# Mutations at the Interface Between a Helical Minibinder and a Bacterial RES Domain

The target is a RES domain-containing protein from Bacteria; many RES domains are toxins that break down NAD+. Every structure and outcome below is computed, and none has been measured.

Target sequence: MRFEGLVYRAHNPQWAWAPLSGEGARRFGGRFNPPGTPALYTALTPLGAIREASPLGRPMQPLTLCAYAVETDALFDATDPAARAAEGLRPADLDCPAWNREMLEGRVPASQALALRLAAAGYAALRVPSFAAGAMPAEDNIVFWAWGPGTPAQVTLIDEDGRLPTRPG

Starting minibinder, 86 residues: SELEEAEKFLGELIKLVNSIEKLKSLRFKKFESIEDEIDFLKKNSKKIKKSAKKEAKKNKKKRKAYKYLIIFVEFLEEGEDDFPFQ

In silico complex, binder last:
Amino acid sequence: MRFEGLVYRAHNPQWAWAPLSGEGARRFGGRFNPPGTPALYTALTPLGAIREASPLGRPMQPLTLCAYAVETDALFDATDPAARAAEGLRPADLDCPAWNREMLEGRVPASQALALRLAAAGYAALRVPSFAAGAMPAEDNIVFWAWGPGTPAQVTLIDEDGRLPTRPG
Amino acid sequence: SELEEAEKFLGELIKLVNSIEKLKSLRFKKFESIEDEIDFLKKNSKKIKKSAKKEAKKNKKKRKAYKYLIIFVEFLEEGEDDFPFQ
Repeated sequence: MRFEGLVYRAHNPQWAWAPLSGEGARRFGGRFNPPGTPALYTALTPLGAIREASPLGRPMQPLTLCAYAVETDALFDATDPAARAAEGLRPADLDCPAWNREMLEGRVPASQALALRLAAAGYAALRVPSFAAGAMPAEDNIVFWAWGPGTPAQVTLIDEDGRLPTRPG
Repeated sequence: SELEEAEKFLGELIKLVNSIEKLKSLRFKKFESIEDEIDFLKKNSKKIKKSAKKEAKKNKKKRKAYKYLIIFVEFLEEGEDDFPFQ
């Protein structure tokens, strides 16, 4: 489906020089990408982005918050009941709370398997509810598997004043 | 819950660390919180990475687990961008 709007990321200021980098997600994997597959995790609200970047069981650390303009025709909206039914999605295919443990045990989490299937079908992005602790019901995230030039999704940093740091030496 | 899964995941990482013979001097510790488990992994990250790299080479069955442990402790050293509980 078509999506046009703003998304947000809050990330470690140490990496603020690379605001479109999916390096952490590529290295670790994420709920919706296996390790080795690039992904960009964003939230639809600034507060949602801050919540996603706040580690469990530890105090919030300093964050850089960025806004990005998005244009794409290749989004799968998993918050839509009709879209979920059409793909036969179960709640566990999205939430998948044990995805970290499953990876540690050498398995492919159901949420990562879903992501691979949707990407193979030509989707560049997935809209899901936030599964972060304390998320409100209407707080959604968008995960991108393609967001660079020549891809089906255009994701553009908003930094008209040039405030972000340059690459450290 | 997400908190319960984080506790289980960190518990499995600690078990993996405790299974490494060269790290037996760190001793199994009873942790009171997620923060304590993360602090333990962070404080010992260099020793854990070195020994886990050696274990990953010789233990094909647990190679993926040791590689993921290495990546996790590197994340704790460098930053929390794209923290693995997202």

The target's site joins several surfaces. One runs from Pro97 and Ala98 into a helix carrying Asn100, Arg101, Met103, Leu104 and Glu105. Another centers on Phe28, beside Arg27, and a loop holds Leu56, Gly57 and Arg58. Greasy patches therefore sit among positive charges.

The binder is a bundle of helices. Each variant is compared with the parent, the running best design, and replaces it only by outranking it.

## Glu5Trp/Glu35Asn/Ala65Ser

What happens when helix 1 gains a tryptophan, while helices 2 and 3 take small polar residues? The variant is much less likely to bind, by the model, so the parent stays. In the parent, the binder's Glu5 lies against the target's Pro97 and Ala98 and forms a salt bridge with Arg101. Ala65 rests on Leu104, and Glu35 makes only light contact near Arg58. The variant has no reliable predicted placement. Tryptophan's lack of charge may matter, since it cannot replace the salt bridge, but the three mutations are not separated.

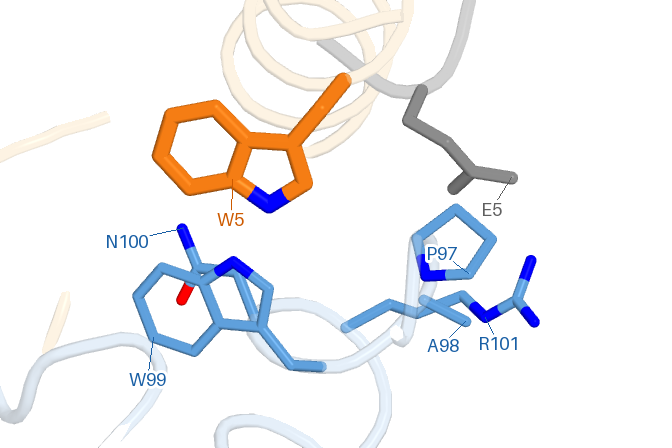
Glu5Trp near the target's Pro97, Ala98 and Arg101, with the old side chain gray, the new one orange and the target blue. Each close-up shows one of several predicted models, with close polar atoms joined by dashes; the description keeps to bonds found in a majority of the models.

## Glu5Lys/Phe9Ile/Ala65Leu

Can helix 1 carry a lysine at 5 and an isoleucine at 9, with a larger leucine at 65? The calculation strongly disfavors this variant. The parent's Phe9 covers the target's Asn100, Arg101 and Leu104, next to the Glu5 salt bridge. No dependable pose emerges to show what the new residues touch. One likely problem is charge: Lys5 would bring a positive group towards the positive Arg101.

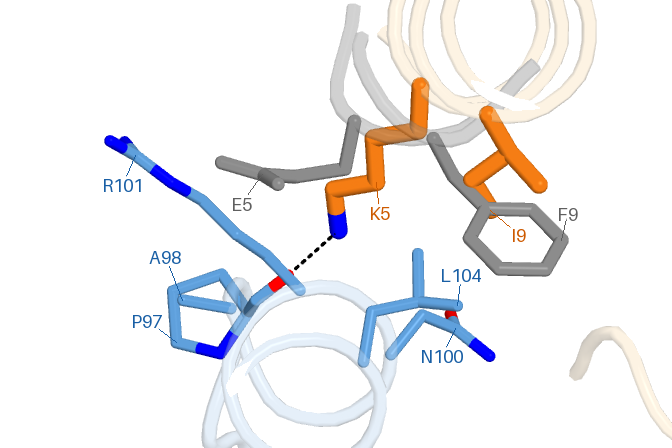
Glu5Lys and Phe9Ile beside the target's Pro97, Arg101 and Leu104.

## Glu5Gly/Phe9His/Glu74Trp

What if position 5 loses its side chain, position 9 becomes histidine and position 74 becomes tryptophan? By the model, binding is much less likely than for the parent, which is kept. Glu5 and Phe9 hold the contacts already described, while Glu74 on helix 3 forms a salt bridge with the target's Arg27. The variant's interface cannot be placed with confidence. Glycine and tryptophan are both uncharged, so two predicted salt bridges probably have no replacement.

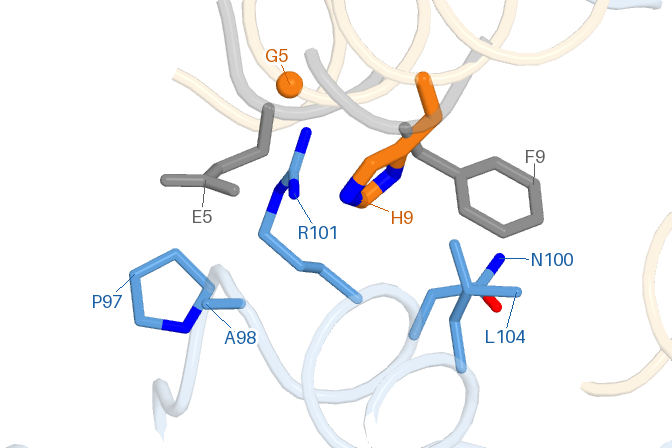
Glu5Gly and Phe9His near the target's Pro97, Asn100, Arg101 and Leu104.

## Glu5Phe/Ile38Gln/Tyr68Trp

Does a pair of aromatic residues at 5 and 68, with a polar glutamine at 38, suit the site? This variant is strongly disfavored by the calculation. In the parent, Tyr68 hydrogen-bonds to the target's Asn100 and covers Met103 and Leu104, while Ile38 lies on Arg58. The model gives no trustworthy contacts for the replacements. Phenylalanine at 5 is greasy but uncharged, which again fits the loss of a partner for Arg101, though the other two mutations may contribute.

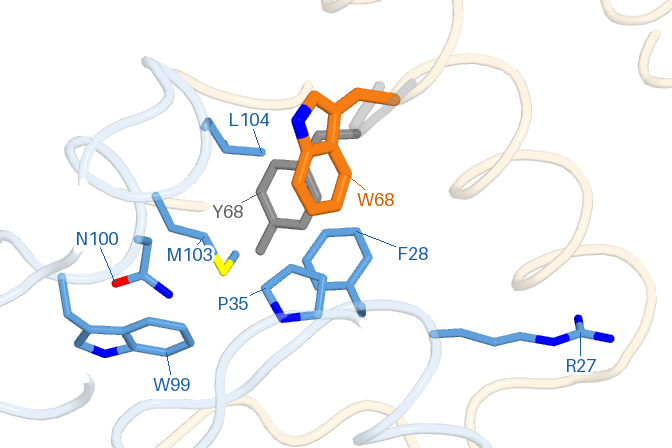
Tyr68Trp near the target's Phe28, Asn100, Met103 and Leu104.

## Lys8Arg/Phe9Met/Phe72Val

Can one positive residue stand in for another at 8, and can smaller or more flexible greasy residues replace Phe9 and Phe72? Again the variant is much less likely to bind, by the model, and the parent remains. Lys8 rests against the target's Arg101 despite their like charges, and Phe72 sits on Phe28. The variant yields no reliable pose. Valine is smaller than phenylalanine and may cover Phe28 less well, but the drop cannot be assigned to it alone.

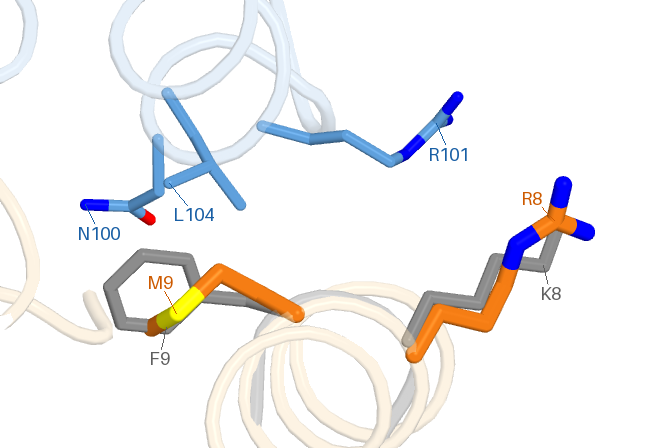
Lys8Arg and Phe9Met around the target's Asn100, Arg101 and Leu104.

## Phe9Tyr/Leu13Trp/Gln86Glu

What follows from adding a hydroxyl at 9, bulk at 13 and a negative charge at 86? The calculation disfavors the result by a wide margin. The parent's Leu13 touches the target's Leu104, and its Gln86, in the tail, lies against Glu52. In the variant, the predicted placement is too uncertain to read. Glu86 would put a negative charge near the negative Glu52, a plausible part of the cost.

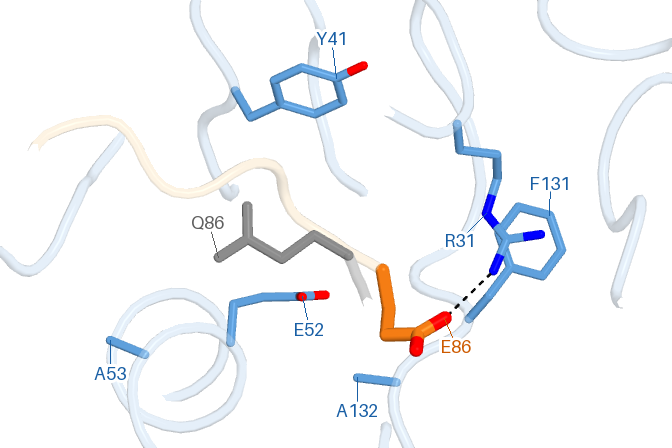
Gln86Glu near the target's Arg31, Glu52 and Ala132.

## Ile34Val/Glu74Asn/Asp82Glu

Do three fairly conservative changes, on helices 2, 3 and 4, alter the outcome? The variant is about as likely to bind as the parent, by the model, so the parent stays. Val34 keeps its contact with the target's Gly57. Asn74 loses the salt bridge with Arg27 and only grazes Phe28. Glu82 keeps the salt bridge with Arg9 but loses contact with Gly24 and a hydrogen bond to the backbone of Ala25. Perhaps the lost charge at 74 is tolerated because the parent's Glu78 also pairs with Arg27.

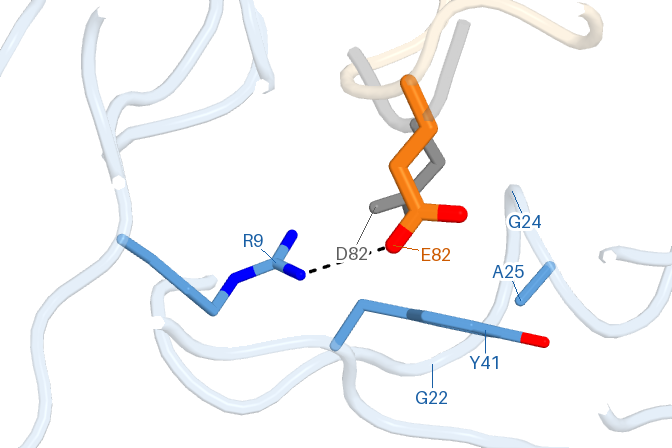
Asp82Glu near the target's Arg9, Gly24 and Ala25.

## Leu13Trp/Glu35Asp/Tyr68Lys

How does the site take a tryptophan at 13, a shorter acid at 35 and a lysine at 68? Binding is much less likely in the model's view, and nothing is carried forward. The parent's Leu13 and Tyr68 both cover the target's Leu104, and Tyr68 also hydrogen-bonds to Asn100. No confident arrangement replaces these contacts. Tryptophan is much larger than leucine and may crowd this patch, although the mutations arrive together.

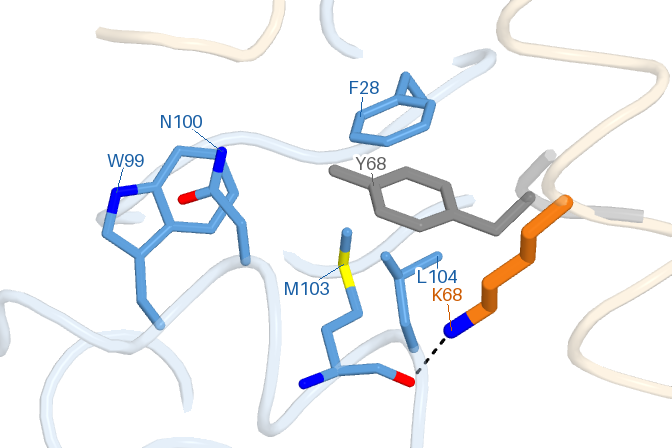
Tyr68Lys near the target's Asn100, Met103 and Leu104.

## Glu80Ser/Pro84Leu

What if helix 4 gives up a charge at 80 and a proline at 84? The calculation favors this variant, which becomes the new parent. Glu80 had a salt bridge with the target's Arg58; Ser80 instead touches Phe28. Pro84 had touched Phe28 and made a backbone hydrogen bond to Asn100, whereas Leu84 shows no steady contact. Nearby, Phe83 moves from Pro55 to Ala53 and Leu63, and Phe85 gains Leu56. The mutated residues' own contacts do not explain the gain; the added greasy contact nearby may help.

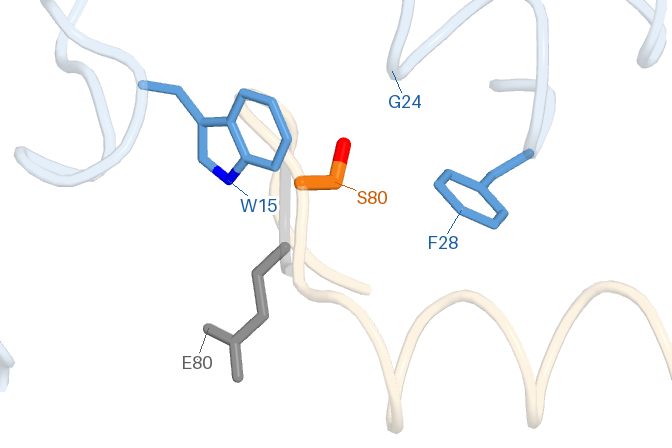
Glu80Ser near the target's Trp15, Gly24 and Phe28, with the old binder laid onto the new pose.

## Glu12Lys/Ile38Leu/Tyr68Arg

Can positive residues at 12 and 68, with leucine at 38, serve this site? The variant is more likely to bind, by the model, and is carried forward. Glu12 hardly met the target; Lys12 forms a salt bridge with Glu105 and lies on Arg101. Leu38 touches Arg58. Arg68 keeps the hydrogen bond to Asn100 and contact with Met103 and Leu104, and adds Phe28, including a hydrogen bond to its backbone. The whole pose shifts, so credit is shared, but opposite charges at Lys12 and Glu105 offer a likely benefit.

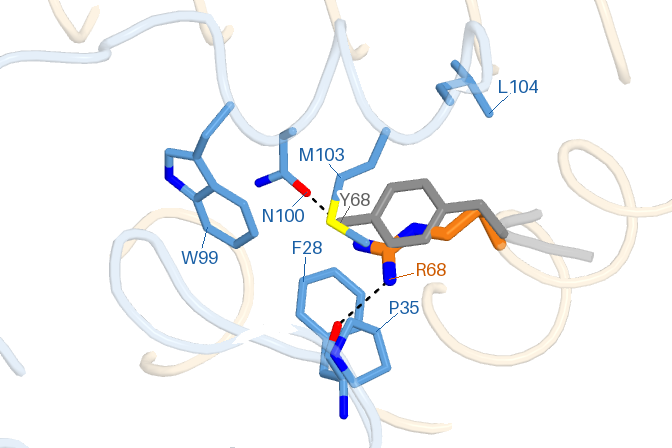
Tyr68Arg near the target's Phe28, Asn100, Met103 and Leu104.

## Glu5Trp/Ala6Lys

Does the new parent accept tryptophan at 5 alongside lysine at 6? The variant is strongly disfavored by the calculation. Glu5 still touches the target's Pro97 and Ala98 and pairs with Arg101, while small Ala6 only skims Leu56. With both replaced, the model finds no dependable pose. The uncharged Trp5 cannot supply the salt bridge, a probable factor that Ala6Lys leaves unproven.

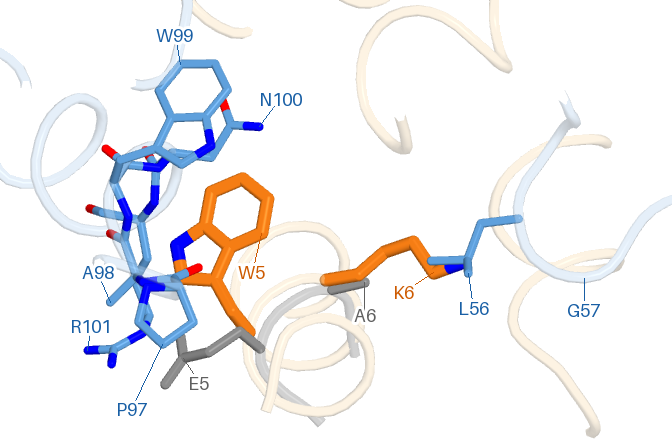
Glu5Trp and Ala6Lys near the target's Leu56, Pro97 and Arg101, with the variant laid onto the earlier design's pose.

## Asp39Asn/Lys64Asn/Ser80Leu

What do two asparagines, at 39 and 64, and a leucine at 80 bring? By the model, this variant is more likely to bind, and it becomes the parent. Asn39 touches nothing steadily, as Asp39 did before it. Asn64 gains hydrogen bonds to the backbone of the target's Met103 and Leu104, where Lys64 had no lasting contact. Leu80 rests on Trp15, which Ser80 only brushed. Leucine's larger greasy surface probably suits that aromatic ring, though the gain belongs to the set.

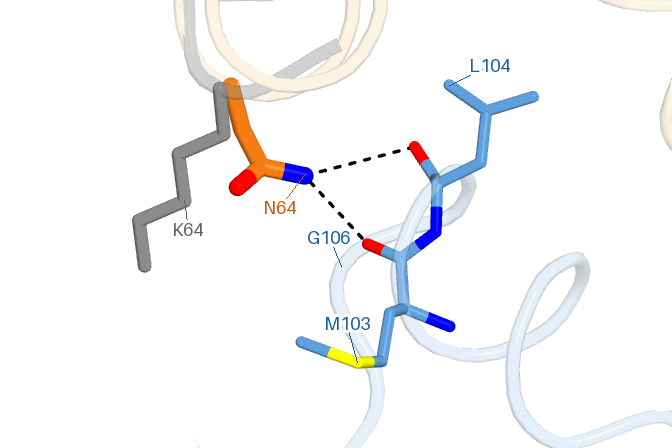
Lys64Asn near the target's Met103, Leu104 and Gly106.

## Glu2Lys/Glu5Asp/Lys12Ile

Can helix 1 reverse its charge at 2, shorten its acid at 5 and go greasy at 12? The calculation strongly disfavors it, and the parent holds. Glu2 pairs with the target's Arg31; Lys2 faces that arginine with like charge and pairs with Glu52 instead. Asp5 keeps Pro97 but loses Ala98 and the Arg101 salt bridge. Ile12 still covers Arg101 and Leu104 but drops the salt bridge with Glu105. Asp5 has the right charge, so its shorter side chain may be why Arg101 is lost.

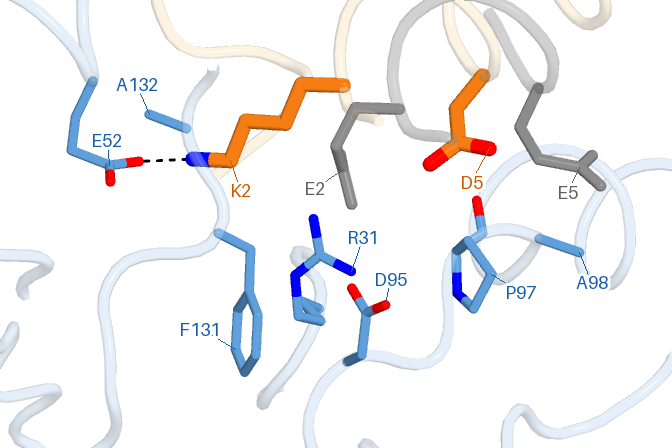
Glu2Lys and Glu5Asp near the target's Arg31, Glu52, Pro97 and Arg101.

## Glu35Gln/Glu78Pro/Leu84Ile

Are neutral glutamine at 35, proline at 78 and isoleucine at 84 acceptable? The variant is much less likely to bind, by the model. In the parent, Glu78 forms a salt bridge with the target's Arg27 and a backbone hydrogen bond to Trp15. Leu84 now touches Phe28 and has a backbone hydrogen bond to Asn100, while Glu35 lies on Arg58. None of this survives in a confident pose. Proline has no charge to offer Arg27, one likely loss among three mutations.

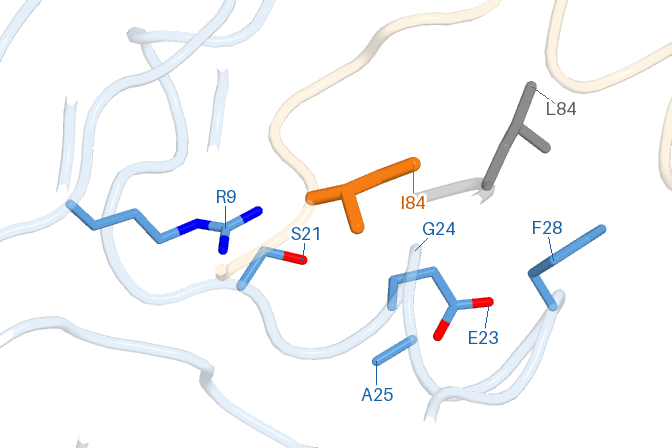
Leu84Ile near the target's Gly24, Ala25 and Phe28, with the variant laid onto the earlier design's pose.

## Asn64Arg/Arg68Val/Asp81Arg

What if arginine moves onto positions 64 and 81 while valine replaces it at 68? This variant, too, is strongly disfavored by the calculation, and the parent is unchanged. Arg64 trades hydrogen bonds to the backbone of the target's Met103 and Leu104 for one to Gly106. Val68 still touches Phe28 and Leu104 but loses Met103 and the hydrogen bond to the backbone of Phe28. Arg81 sits against Arg58, where Asp81 had a salt bridge. That swap of attraction for repulsion is a likely cost.

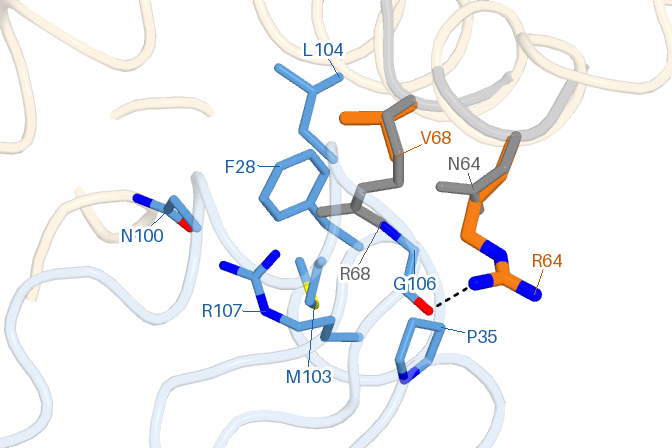
Asn64Arg and Arg68Val near the target's Phe28, Met103, Leu104 and Gly106.

## The best design and what this target wants

The overall best is the Asp39Asn/Lys64Asn/Ser80Leu variant, with the earlier gains it inherits. The model rates it far more likely to bind than the starting design, with a confident predicted interface.

Best design: SELEEAEKFLGKLIKLVNSIEKLKSLRFKKFESIEDELNFLKKNSKKIKKSAKKEAKKNKKKRNAYKRLIIFVEFLEEGLDDFLFQ

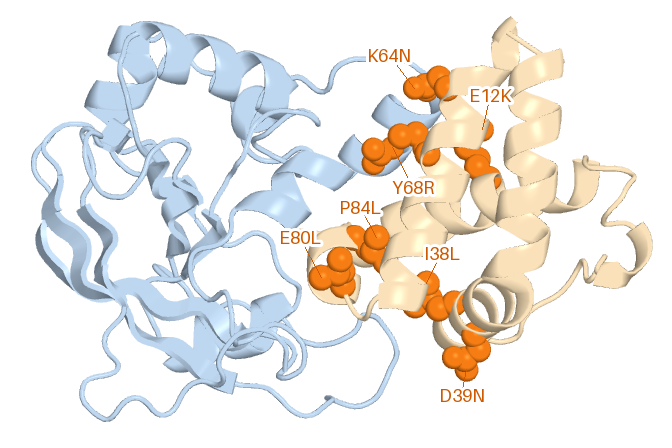
The whole final complex, with the target pale blue, the binder pale orange and the side chains that differ from the start as orange spheres.

The predictions favor a binder that matches the target's charges around a greasy core. On helix 1, keep glutamate at 5 for Arg101: every variant that changes it fares far worse, even with aspartate, though never as a lone mutation. Phenylalanine at 9 and leucine at 13 cover the Leu104 region, and all replacements tried there sit in failing sets. Lysine at 12 suits Glu105.

On helix 3, arginine at 68 and asparagine at 64 reach the target's backbone. Lysine, tryptophan and valine at 68 all appear in poor variants, so positive charge alone is not enough. Phe72 offers greasy cover for Phe28. On helix 4, leucine at 80 suits Trp15, and an acid at 81 suits Arg58. Positions 34, 74 and 82 look more forgiving, at least for the valine, asparagine and glutamate tried together.

Avoid positive charge facing Arg58 or Arg101 without compensation, and avoid large aromatics at 5 or 13. Since mutations came in groups, these lessons remain inferences.